Minibinder mutations against a Sulfitobacter winged helix-turn-helix transcriptional regulator

Target, the regulator or possibly one domain of it: MLDDQDRRLLRYWQADPSLSPGELAERCGMTPGRAARRIARMEEAGVVEGLGAVINWSALGYSVEVSLRVTLDKTQGNAFDSFLAEARKVPEVIEVQTFLGRVDARLSIIARDMAHYQEIYRARILTLPHIADIEALMHVARIKSEETLPL

Starting binder: GRPELIREEELSEDVSASLYFDDGVFELLVRNNDRNQTIRFYIPGSEDALKAALQMFDFHVEIILEAQ

Predicted starting complex, target first:
């Protein structure tokens, strides 16, 4: 279980991932050695999964994002597993989520333009097994996309 | 409000595509009982959004015709 000092380290670190362990330690009122050990423990425990670059997709020509809400034909007992196994293989599907309810899965698709989206849809989405219904929502804007916890 | 029908294609009793505009949003509805699929696609109204909506409508009609 995280203590208050661990939470404080995470708060500063997710706000500015470029901070060194020494800089984090200073912000949190602890020695650099203590901060480093806490960070290492959290990484070892899987509390911190890693660091990643945030890339401006529009700058690389990716201007279309579509969210597909999918309902499956579950008359076969393996429909869910089969669908998910194949959906995971589609490179342009950047996120797959599952739900309890009328919508079974949500896929996020990233494409350069609408023509590219249509190509992905024809070649990679229509071939997914057991689809009964698709609700497609074209993204208009990302208003808030912060992967920060309120620590 | 009342949806405005923009385009409609009824390929059979069980297969159809409709494009509506309602409350600032284009709605594409494709019903294809031959493939056991219903597709709903929403496109927010904006500059050039009608062209994109019509292209998406035509795309899905083409897919239906190719599957016959």
């Amino acid at each position: 279980m995280l203590d208050d000092q661990d939470r404080r380290l995470l708060r500063y670190w997710q706000a500015d991932p470029s901070l060194s362990p020494g800089e984090l330690a200073e912000r949190c009122g602890m020695t650099p050695g203590r901060a480093a050990r806490r960070i290492a423990r959290m990484e070892e425990a899987g509390v911190v999964e890693g660091l990643g670059a945030v890339i401006n997709w529009s700058a690389l020509g990716y201007s279309v994002e579509v969210s597909l809400r999918v309902t499956l034909d579950k008359t076969q007992g393996n429909a869910f597993d089969s669908f998910l196994a194949e959906a995971r293989k589609v490179p342009e599907v950047i996120e797959v989520q599952t739900f309890l309810g009328r919508v079974d899965a949500r896929l996020s698709i990233i494409a350069r333009d609408m023509a590219h989206y249509q190509e992905i849809y024809r070649a990679r989405i229509l071939t997914l097994p057991h689809i009964a219904d698709i609700e497609a929502l074209m993204h208009v804007a990302r208003i808030k996309s912060e992967e920060t916890l309120p620590l | 409000g009342r949806p405005e029908l923009i385009r409609e294609e009824e390929l059979s009793e069980d297969v159809s595509a409709s494009l509506y505009f309602d409350d600032g949003v284009f709605e594409l509805l494709v019903r294809n009982n031959d493939r056991n699929q219903t597709i709903r696609f929403y496109i927010p109204g904006s500059e050039d959004a009608l062209k994109a909506a019509l292209q998406m409508f035509d795309f899905h009609v083409e897919i239906i015709l190719e599957a016959q």

All structures and binding outcomes here are computed predictions, and none was tested by experiment.

The first step combined R40F and F59I. R40, on the binder's fourth strand, made backbone hydrogen bonds with target I134 and A136 and lay against E135, while F59, on the binder's helix, touched target Q118, Y121 and R122. The pair was a probable impairment to binding. The variant could not be placed reliably on the target. Losing a positive charge beside E135 or a ring against the target helix might have been responsible, and the starting design was kept.

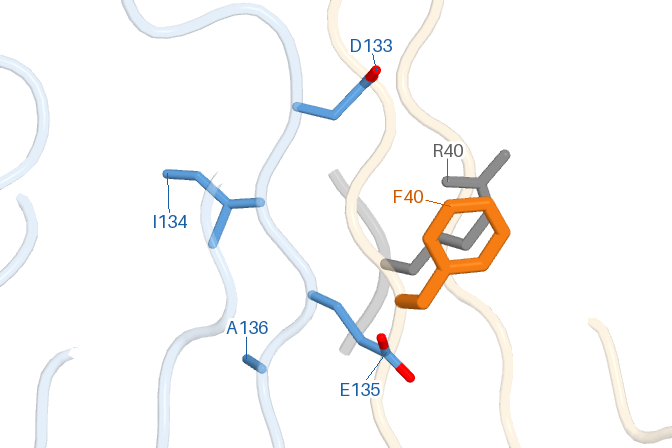
R40F near target D133, I134, E135 and A136, with the old side chain in gray, the new one in orange and target residues in blue. Each close-up shows one of several predicted models, with close polar atoms joined by dashes; the description keeps to bonds found in a majority of the models.

The second step made F41Y, at a strand position that touched target V66, Y117 and A136. With this mutation, the target was predicted to find the binder a tighter partner. The ring kept its contacts with Y117 and A136, and the new hydroxyl hydrogen bonded to Y117, although the V66 contact and that of binder R40 with target E135 lapsed. Tyrosine probably suited a site that offered both a nonpolar surface and a polar partner. This variant became the current lead.

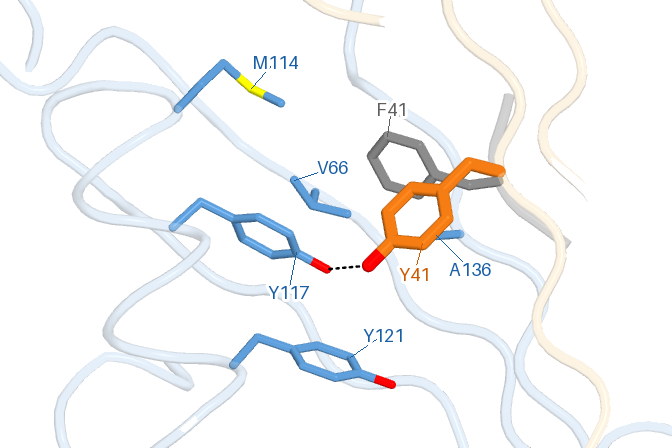
F41Y among target V66, M114, Y117, Y121 and A136.

The third step changed two helix residues, with M56L and F59L. M56 had rested against target Y117 and Q118, and F59 against Q118, Y121 and R122. The mutant was predicted to bind the target less readily. L56 touched target M114 and Y117, and L59 reached only Q118. Binder R40 gained a salt bridge to target D133 and binder A52 met M114, but these apparently did not offset the thinner coverage of the target helix. Neither mutation was kept.

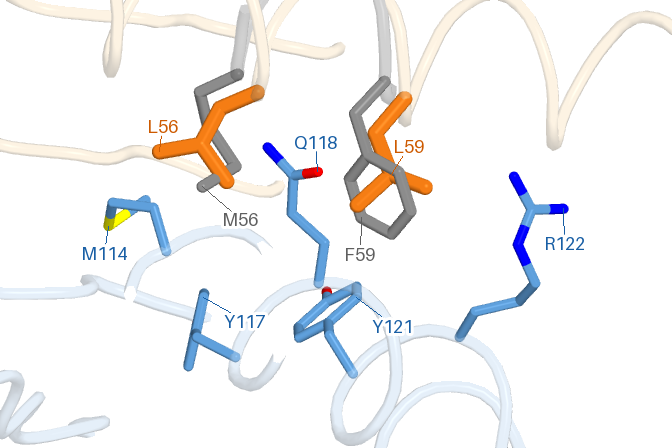
M56L and F59L beside target M114, Y117, Q118, Y121 and R122.

The fourth step, I39V, shortened a strand residue lying against target I134. Following this mutation, the modelled complex showed essentially unchanged binding. Valine still reached I134, suggesting that either branched nonpolar side chain could serve. The current lead retained I39.

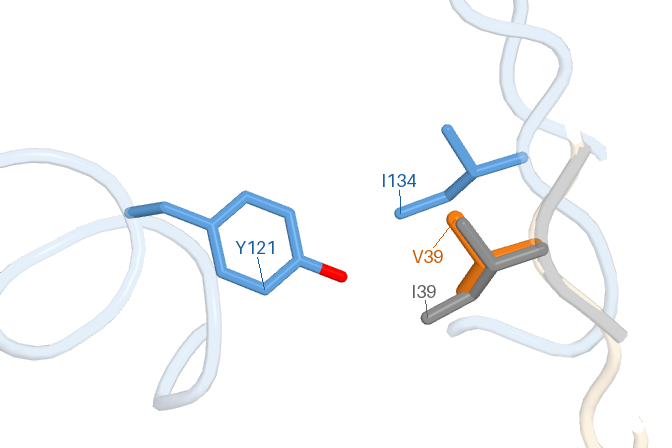
I39V with target Y121 and I134.

The fifth step paired R31E with N36G. R31, on the binder's third strand, had no persistent target contact, and N36, on the fourth, only grazed target D73, I131 and A132. The predicted effect on binding was a wash. E31 likewise made no lasting contact, and G36 still brushed I131 and A132. Both positions seemed too peripheral to matter much, and the mutations were not carried forward.

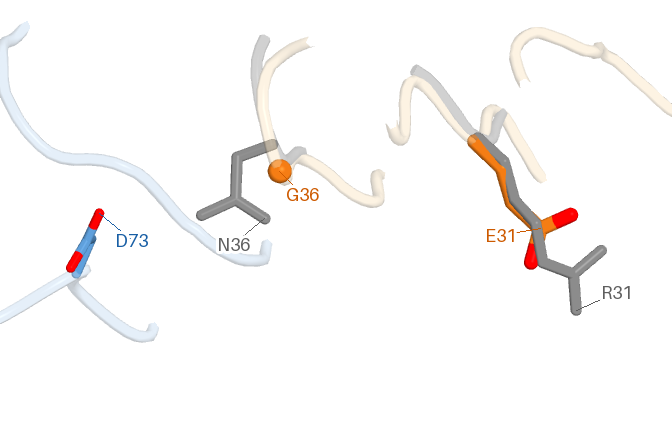
N36G and R31E, shown with target D73.

The sixth step introduced P44L and F59E. P44, near the end of the binder's fourth strand, touched target M138 and V140, and F59 covered Q118, Y121 and R122. The target was expected to find this variant a much looser partner. No dependable binding geometry emerged. A carboxylate may have been costly where a ring had lain against the target helix, even with R122 nearby, but P44L could also have contributed. Both were dropped.

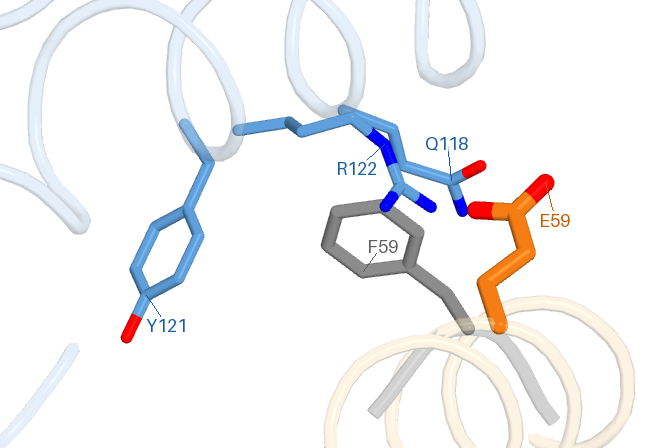
F59E near target Q118, Y121 and R122, with the variant laid onto the earlier design's pose.

The seventh step combined Y41S and M56F. Y41 hydrogen bonded to target Y117 and touched A136, while M56 contacted Y117 and Q118. The resulting binder was predicted to engage the target far less readily. Its position on the target was uncertain. Serine would leave a gap where the ring had been, and a rigid phenylalanine might crowd the site of a flexible methionine, so either could have disturbed the fit around Y117. The current lead was unchanged.

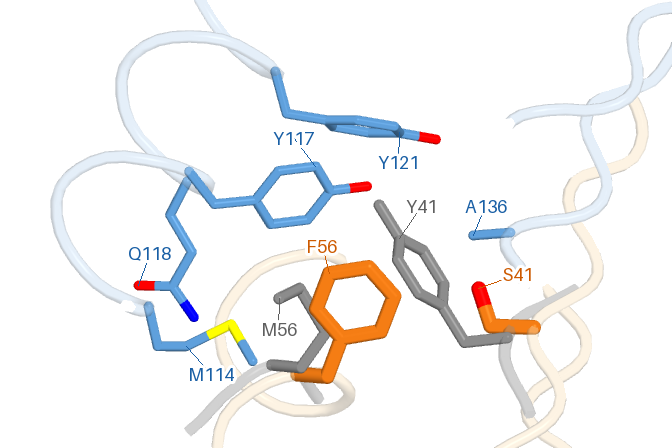
M56F and Y41S with target M114, Y117, Q118, Y121 and A136.

The eighth step made Y41F and F59Y, removing the hydroxyl that bonded to target Y117 and adding one to the ring facing Q118, Y121 and R122. The computed complex then showed severely impaired binding. The variant had no well-defined placement and was discarded. It differed from the starting design only by F59Y, which suggested that a hydroxyl was poorly accommodated at 59, beyond the cost of reverting position 41.

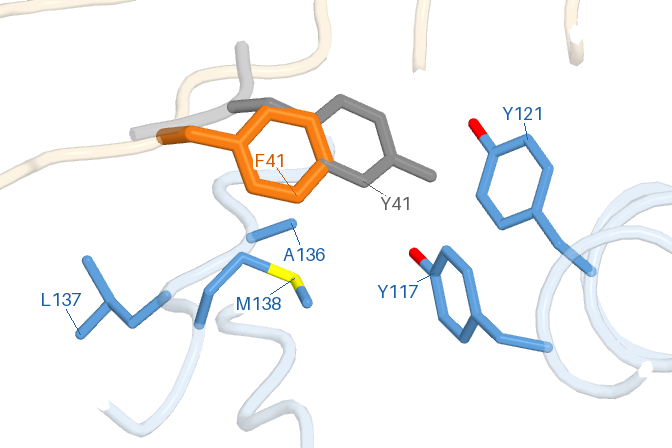
Y41F with target Y117, Y121, A136, L137 and M138.

The ninth step paired M56L with I63L on the binder's helix. M56 touched target Y117 and Q118, and I63 touched Y121 and L126. Together they were a probable improvement in binding. L56 lay against target M114 and Y117, and L63 against Y121 and R122. Leucine favors helices more than isoleucine does and may have fitted this face better, although neither mutation was tested alone. M56L had also appeared in the third step, so its partner evidently mattered. The double mutant became the current lead.

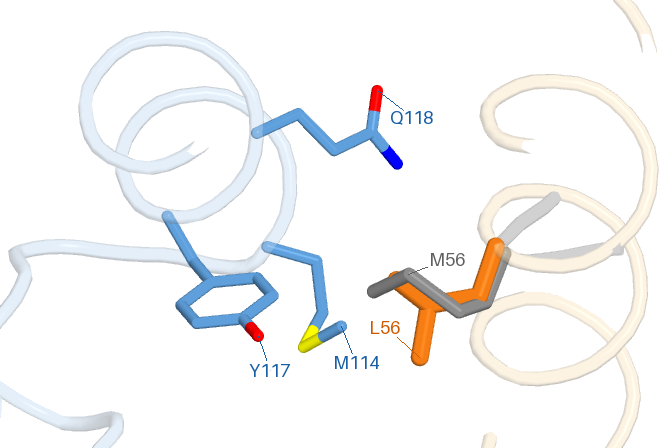
M56L beside target M114, Y117 and Q118.

The tenth step made L56M and F59L, where L56 contacted target M114 and Y117 and F59 contacted Q118, Y121 and R122. With these engineered in, the binder was predicted to be a far looser partner. It could not be docked with any certainty. Changing two neighbors on one helix face may have disrupted their joint fit against the target, and the current lead was retained.

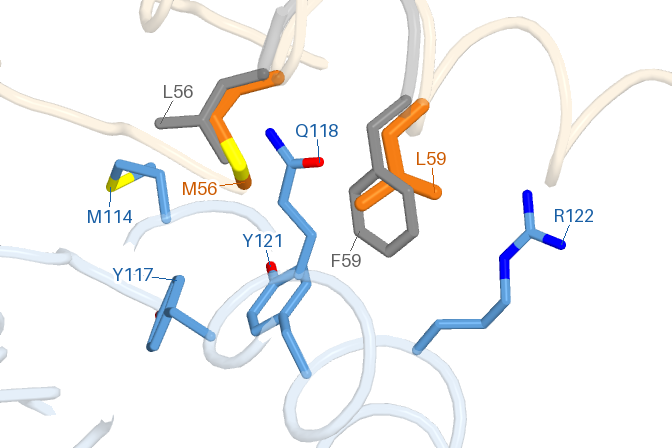
L56M and F59L with target M114, Y117, Q118, Y121 and R122.

The eleventh step tested F59Q alone, replacing the ring that lay across target Q118, Y121 and R122. The mutant was expected to bind much less readily. No reliable complex was obtained, and here the loss could be assigned to position 59. A polar amide was probably a poor substitute for a nonpolar surface against Y121 and the aliphatic parts of its neighbors. F59 stayed.

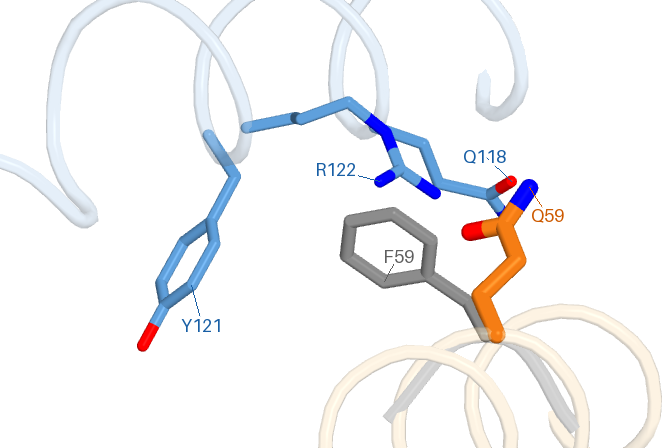
F59Q near target Q118, Y121 and R122, with the variant laid onto the earlier design's pose.

The twelfth step combined Y42N and P44Q on the binder's fourth strand. Y42 touched target E135 and L137 and made backbone hydrogen bonds with A136 and M138, while P44 rested on M138 and V140. Following these mutations, the complex showed improved predicted binding. N42 kept the backbone bonds without the side-chain contacts. Q44 formed backbone bonds with target M138 and V140, and binder S46 also paired with V140. Binder Y41 and A52 gained contacts with target M138 and M114, respectively, while L63 left R122. Proline has no backbone NH to donate, so its removal plausibly let the strand pairing extend. Both mutations entered the current lead.

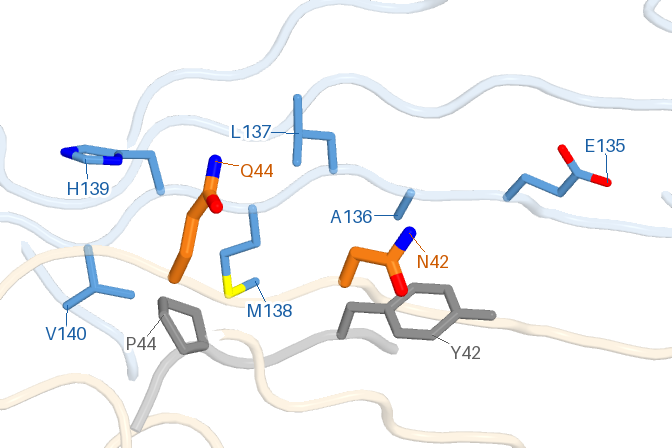
Y42N and P44Q along target E135, A136, L137, M138, H139 and V140.

The thirteenth step made N42Y and G45E. N42 paired through its backbone with target A136 and M138, and G45, in the following loop, only skimmed V140. The combination probably impaired binding. Y42 kept the pairing and touched target E135, and binder L63 regained R122, but E45 found no stable partner and both Q44 and S46 lost their backbone bonds to target V140. The loop may have needed glycine's conformational freedom to follow the target strand. The variant was set aside.

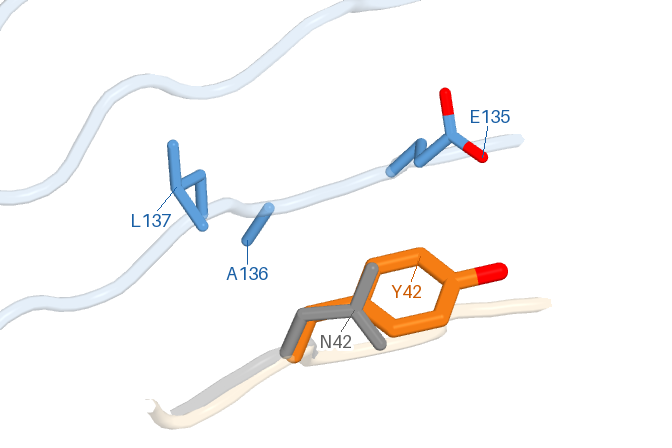
N42Y beside target E135, A136 and L137.

The fourteenth step paired Q44P with F59L. Q44 was backbone bonded to target M138 and V140, and F59 lay on Q118, Y121 and R122. The target was predicted to find this binder a much looser partner. Its binding mode was unresolved. Proline would remove a donor from the strand pairing while leucine altered the helix contact, and their effects could not be separated. Neither was adopted.

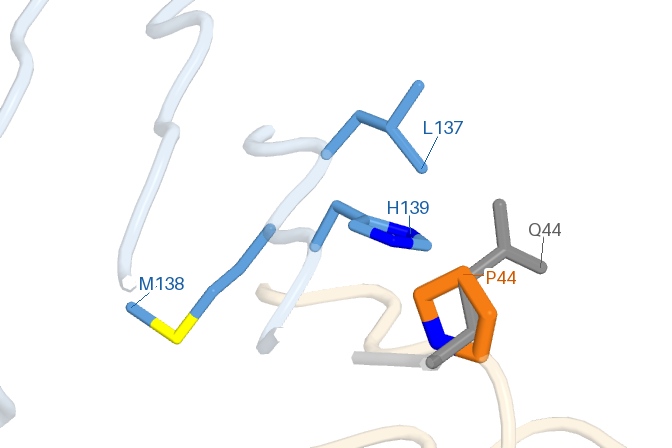
Q44P near target L137, M138 and H139, with the variant laid onto the earlier design's pose.

The fifteenth step combined R2P, at a loop residue with no lasting target contact, and Q44P, at the residue paired with target M138 and V140. In the model, the binder now bound far less readily. P2 made no steady contact either, and P44 merely rested against V140. The backbone bonds from binder N42 to target M138 and from S46 to V140 also disappeared, which a new hydrogen bond from N42 to E135 and a contact from L63 to R122 did not make up for. The frayed pairing pointed to Q44P as the likelier cause, and the current lead stood.

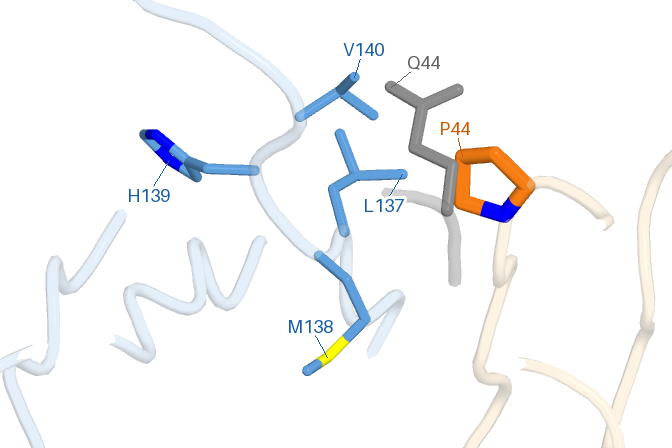
Q44P with target L137, M138, H139 and V140.

The sixteenth step introduced R40A and F59L. In the current lead, R40 formed a salt bridge with target E135 as well as backbone bonds with I134 and A136, and F59 touched Q118, Y121 and R122. The modelled complex showed greatly impaired binding. The variant had no trustworthy placement. Alanine could not form the salt bridge and is a weaker strand former, which may have compounded the smaller side chain at 59. Both mutations were dropped.

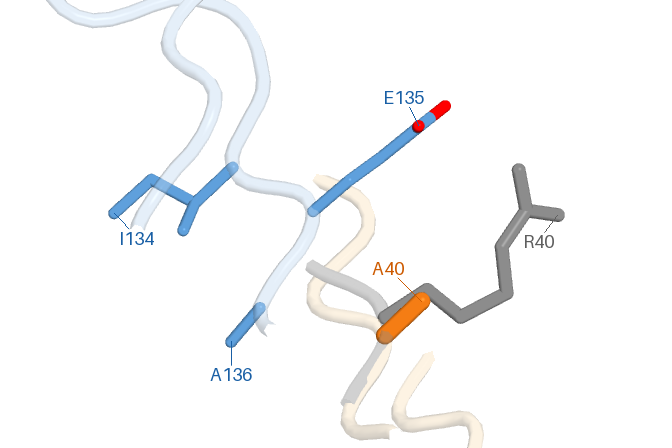
R40A beside target I134, E135 and A136.

The seventeenth step made L63E alone, at a helix position that touched target Y121. This mutation was a probable impairment to binding. E63 contacted target L126 instead and formed no salt bridge with nearby R122, while binder S46 gained a contact with R142. A charge was presumably ill suited to the largely nonpolar patch formed by Y121 and L126. L63 was kept.

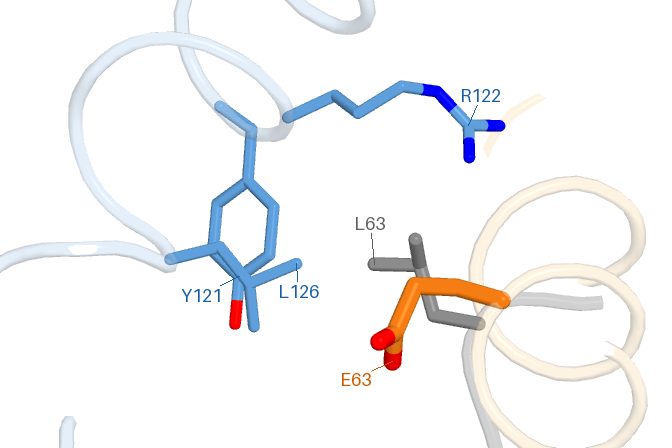
L63E among target Y121, R122 and L126.

The eighteenth step combined R40A and Q44P. R40 bridged to target E135 and paired with I134 and A136, and Q44 paired with M138 and V140. A binder carrying both was expected to be a far looser partner. A40 kept the backbone bonds but not the salt bridge, and P44 only touched V140. Binder N42 and S46 again lost their backbone bonds to target M138 and V140, and Y41 lost M138, although L63 regained R122. The resemblance to the fifteenth step further implicated proline, and the variant was not kept.

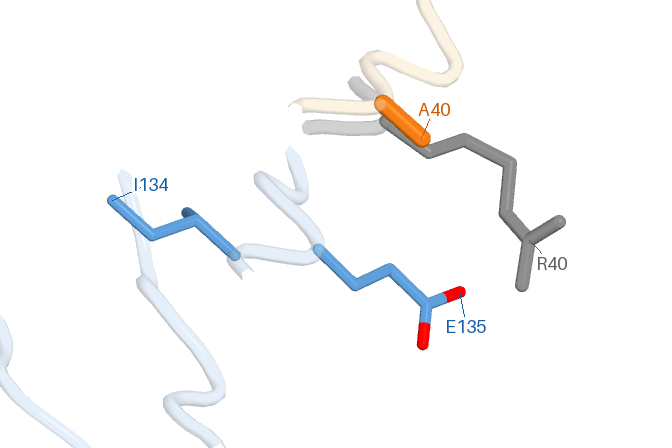
R40A with target I134 and E135.

The nineteenth step made N42Y and F59L. N42 was backbone bonded to target A136 and M138, and F59 covered Q118, Y121 and R122. This binder was predicted to bind the target more readily. Y42 preserved the pairing and touched target E135, and L59 contacted Q118 and Y121. Binder Y41 gained a contact with target Y121, S46 with R142 and Q55 with M114. Meanwhile, binder L56 exchanged M114 and Y117 for Y121, and T38 lost its backbone bond to A132. Each mutation had appeared in poorer variants, and the contacts did not fully explain the difference. The binder's helix may have been able to settle around a leucine once Y42 and Q44 together supported the strand. Both mutations were carried forward.

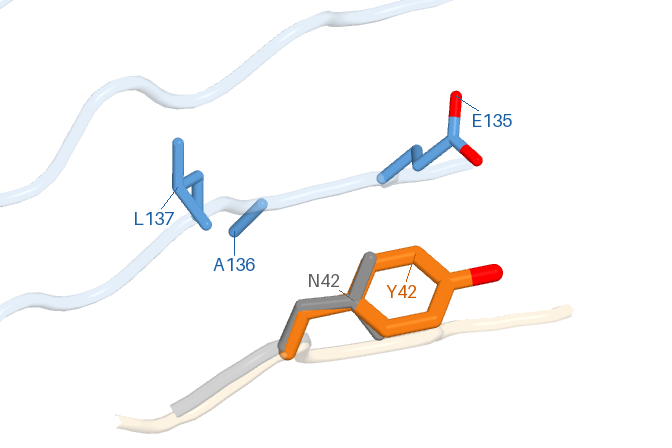
N42Y with target E135, A136 and L137.

This variant was the best overall, with a confidently modelled interface and far better predicted binding than the starting design. It carried F41Y, P44Q, M56L, F59L and I63L, with position 42 restored to tyrosine.

Final binder: GRPELIREEELSEDVSASLYFDDGVFELLVRNNDRNQTIRYYIQGSEDALKAALQLFDLHVELILEAQ

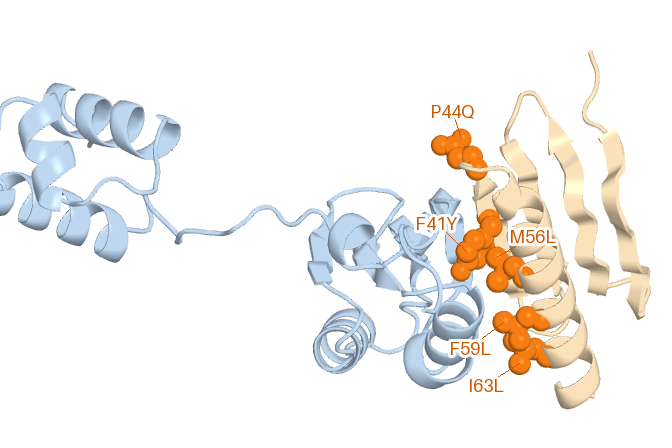
The whole final complex, with the target in pale blue, the binder in pale orange and side chains that differ from the start as orange spheres.

For this target, the predictions favored a binder strand whose backbone paired with target I134, A136, M138 and V140, through binder positions 38, 40, 42, 44 and 46. That pairing was most complete with glutamine at 44 and glycine at 45. Isoleucine or valine served at 39, against target I134. Tyrosine was preferred at 41, where it finally hydrogen bonded to target Y117 and Y121 and lay against A136 and M138. R40 and Y42 flanked target E135, although asparagine was also workable at 42, and the value of arginine at 40 was never isolated.

Against the target helix bearing M114, Y117, Q118, Y121 and R122, the predictions favored nonpolar side chains at binder positions 56, 59 and 63, with H60 bonding to Y121. Phenylalanine served at 59 in most leads, and leucine was favorable there only alongside Y42 and Q44. Acidic residues belonged at the rim, where binder E62 and E66 met target R122 and E47 met R142. The predictions argued against polar or charged groups at 59, a charge at 63 and proline at 44, and less directly against glutamate at 45 or removing the ring at 41.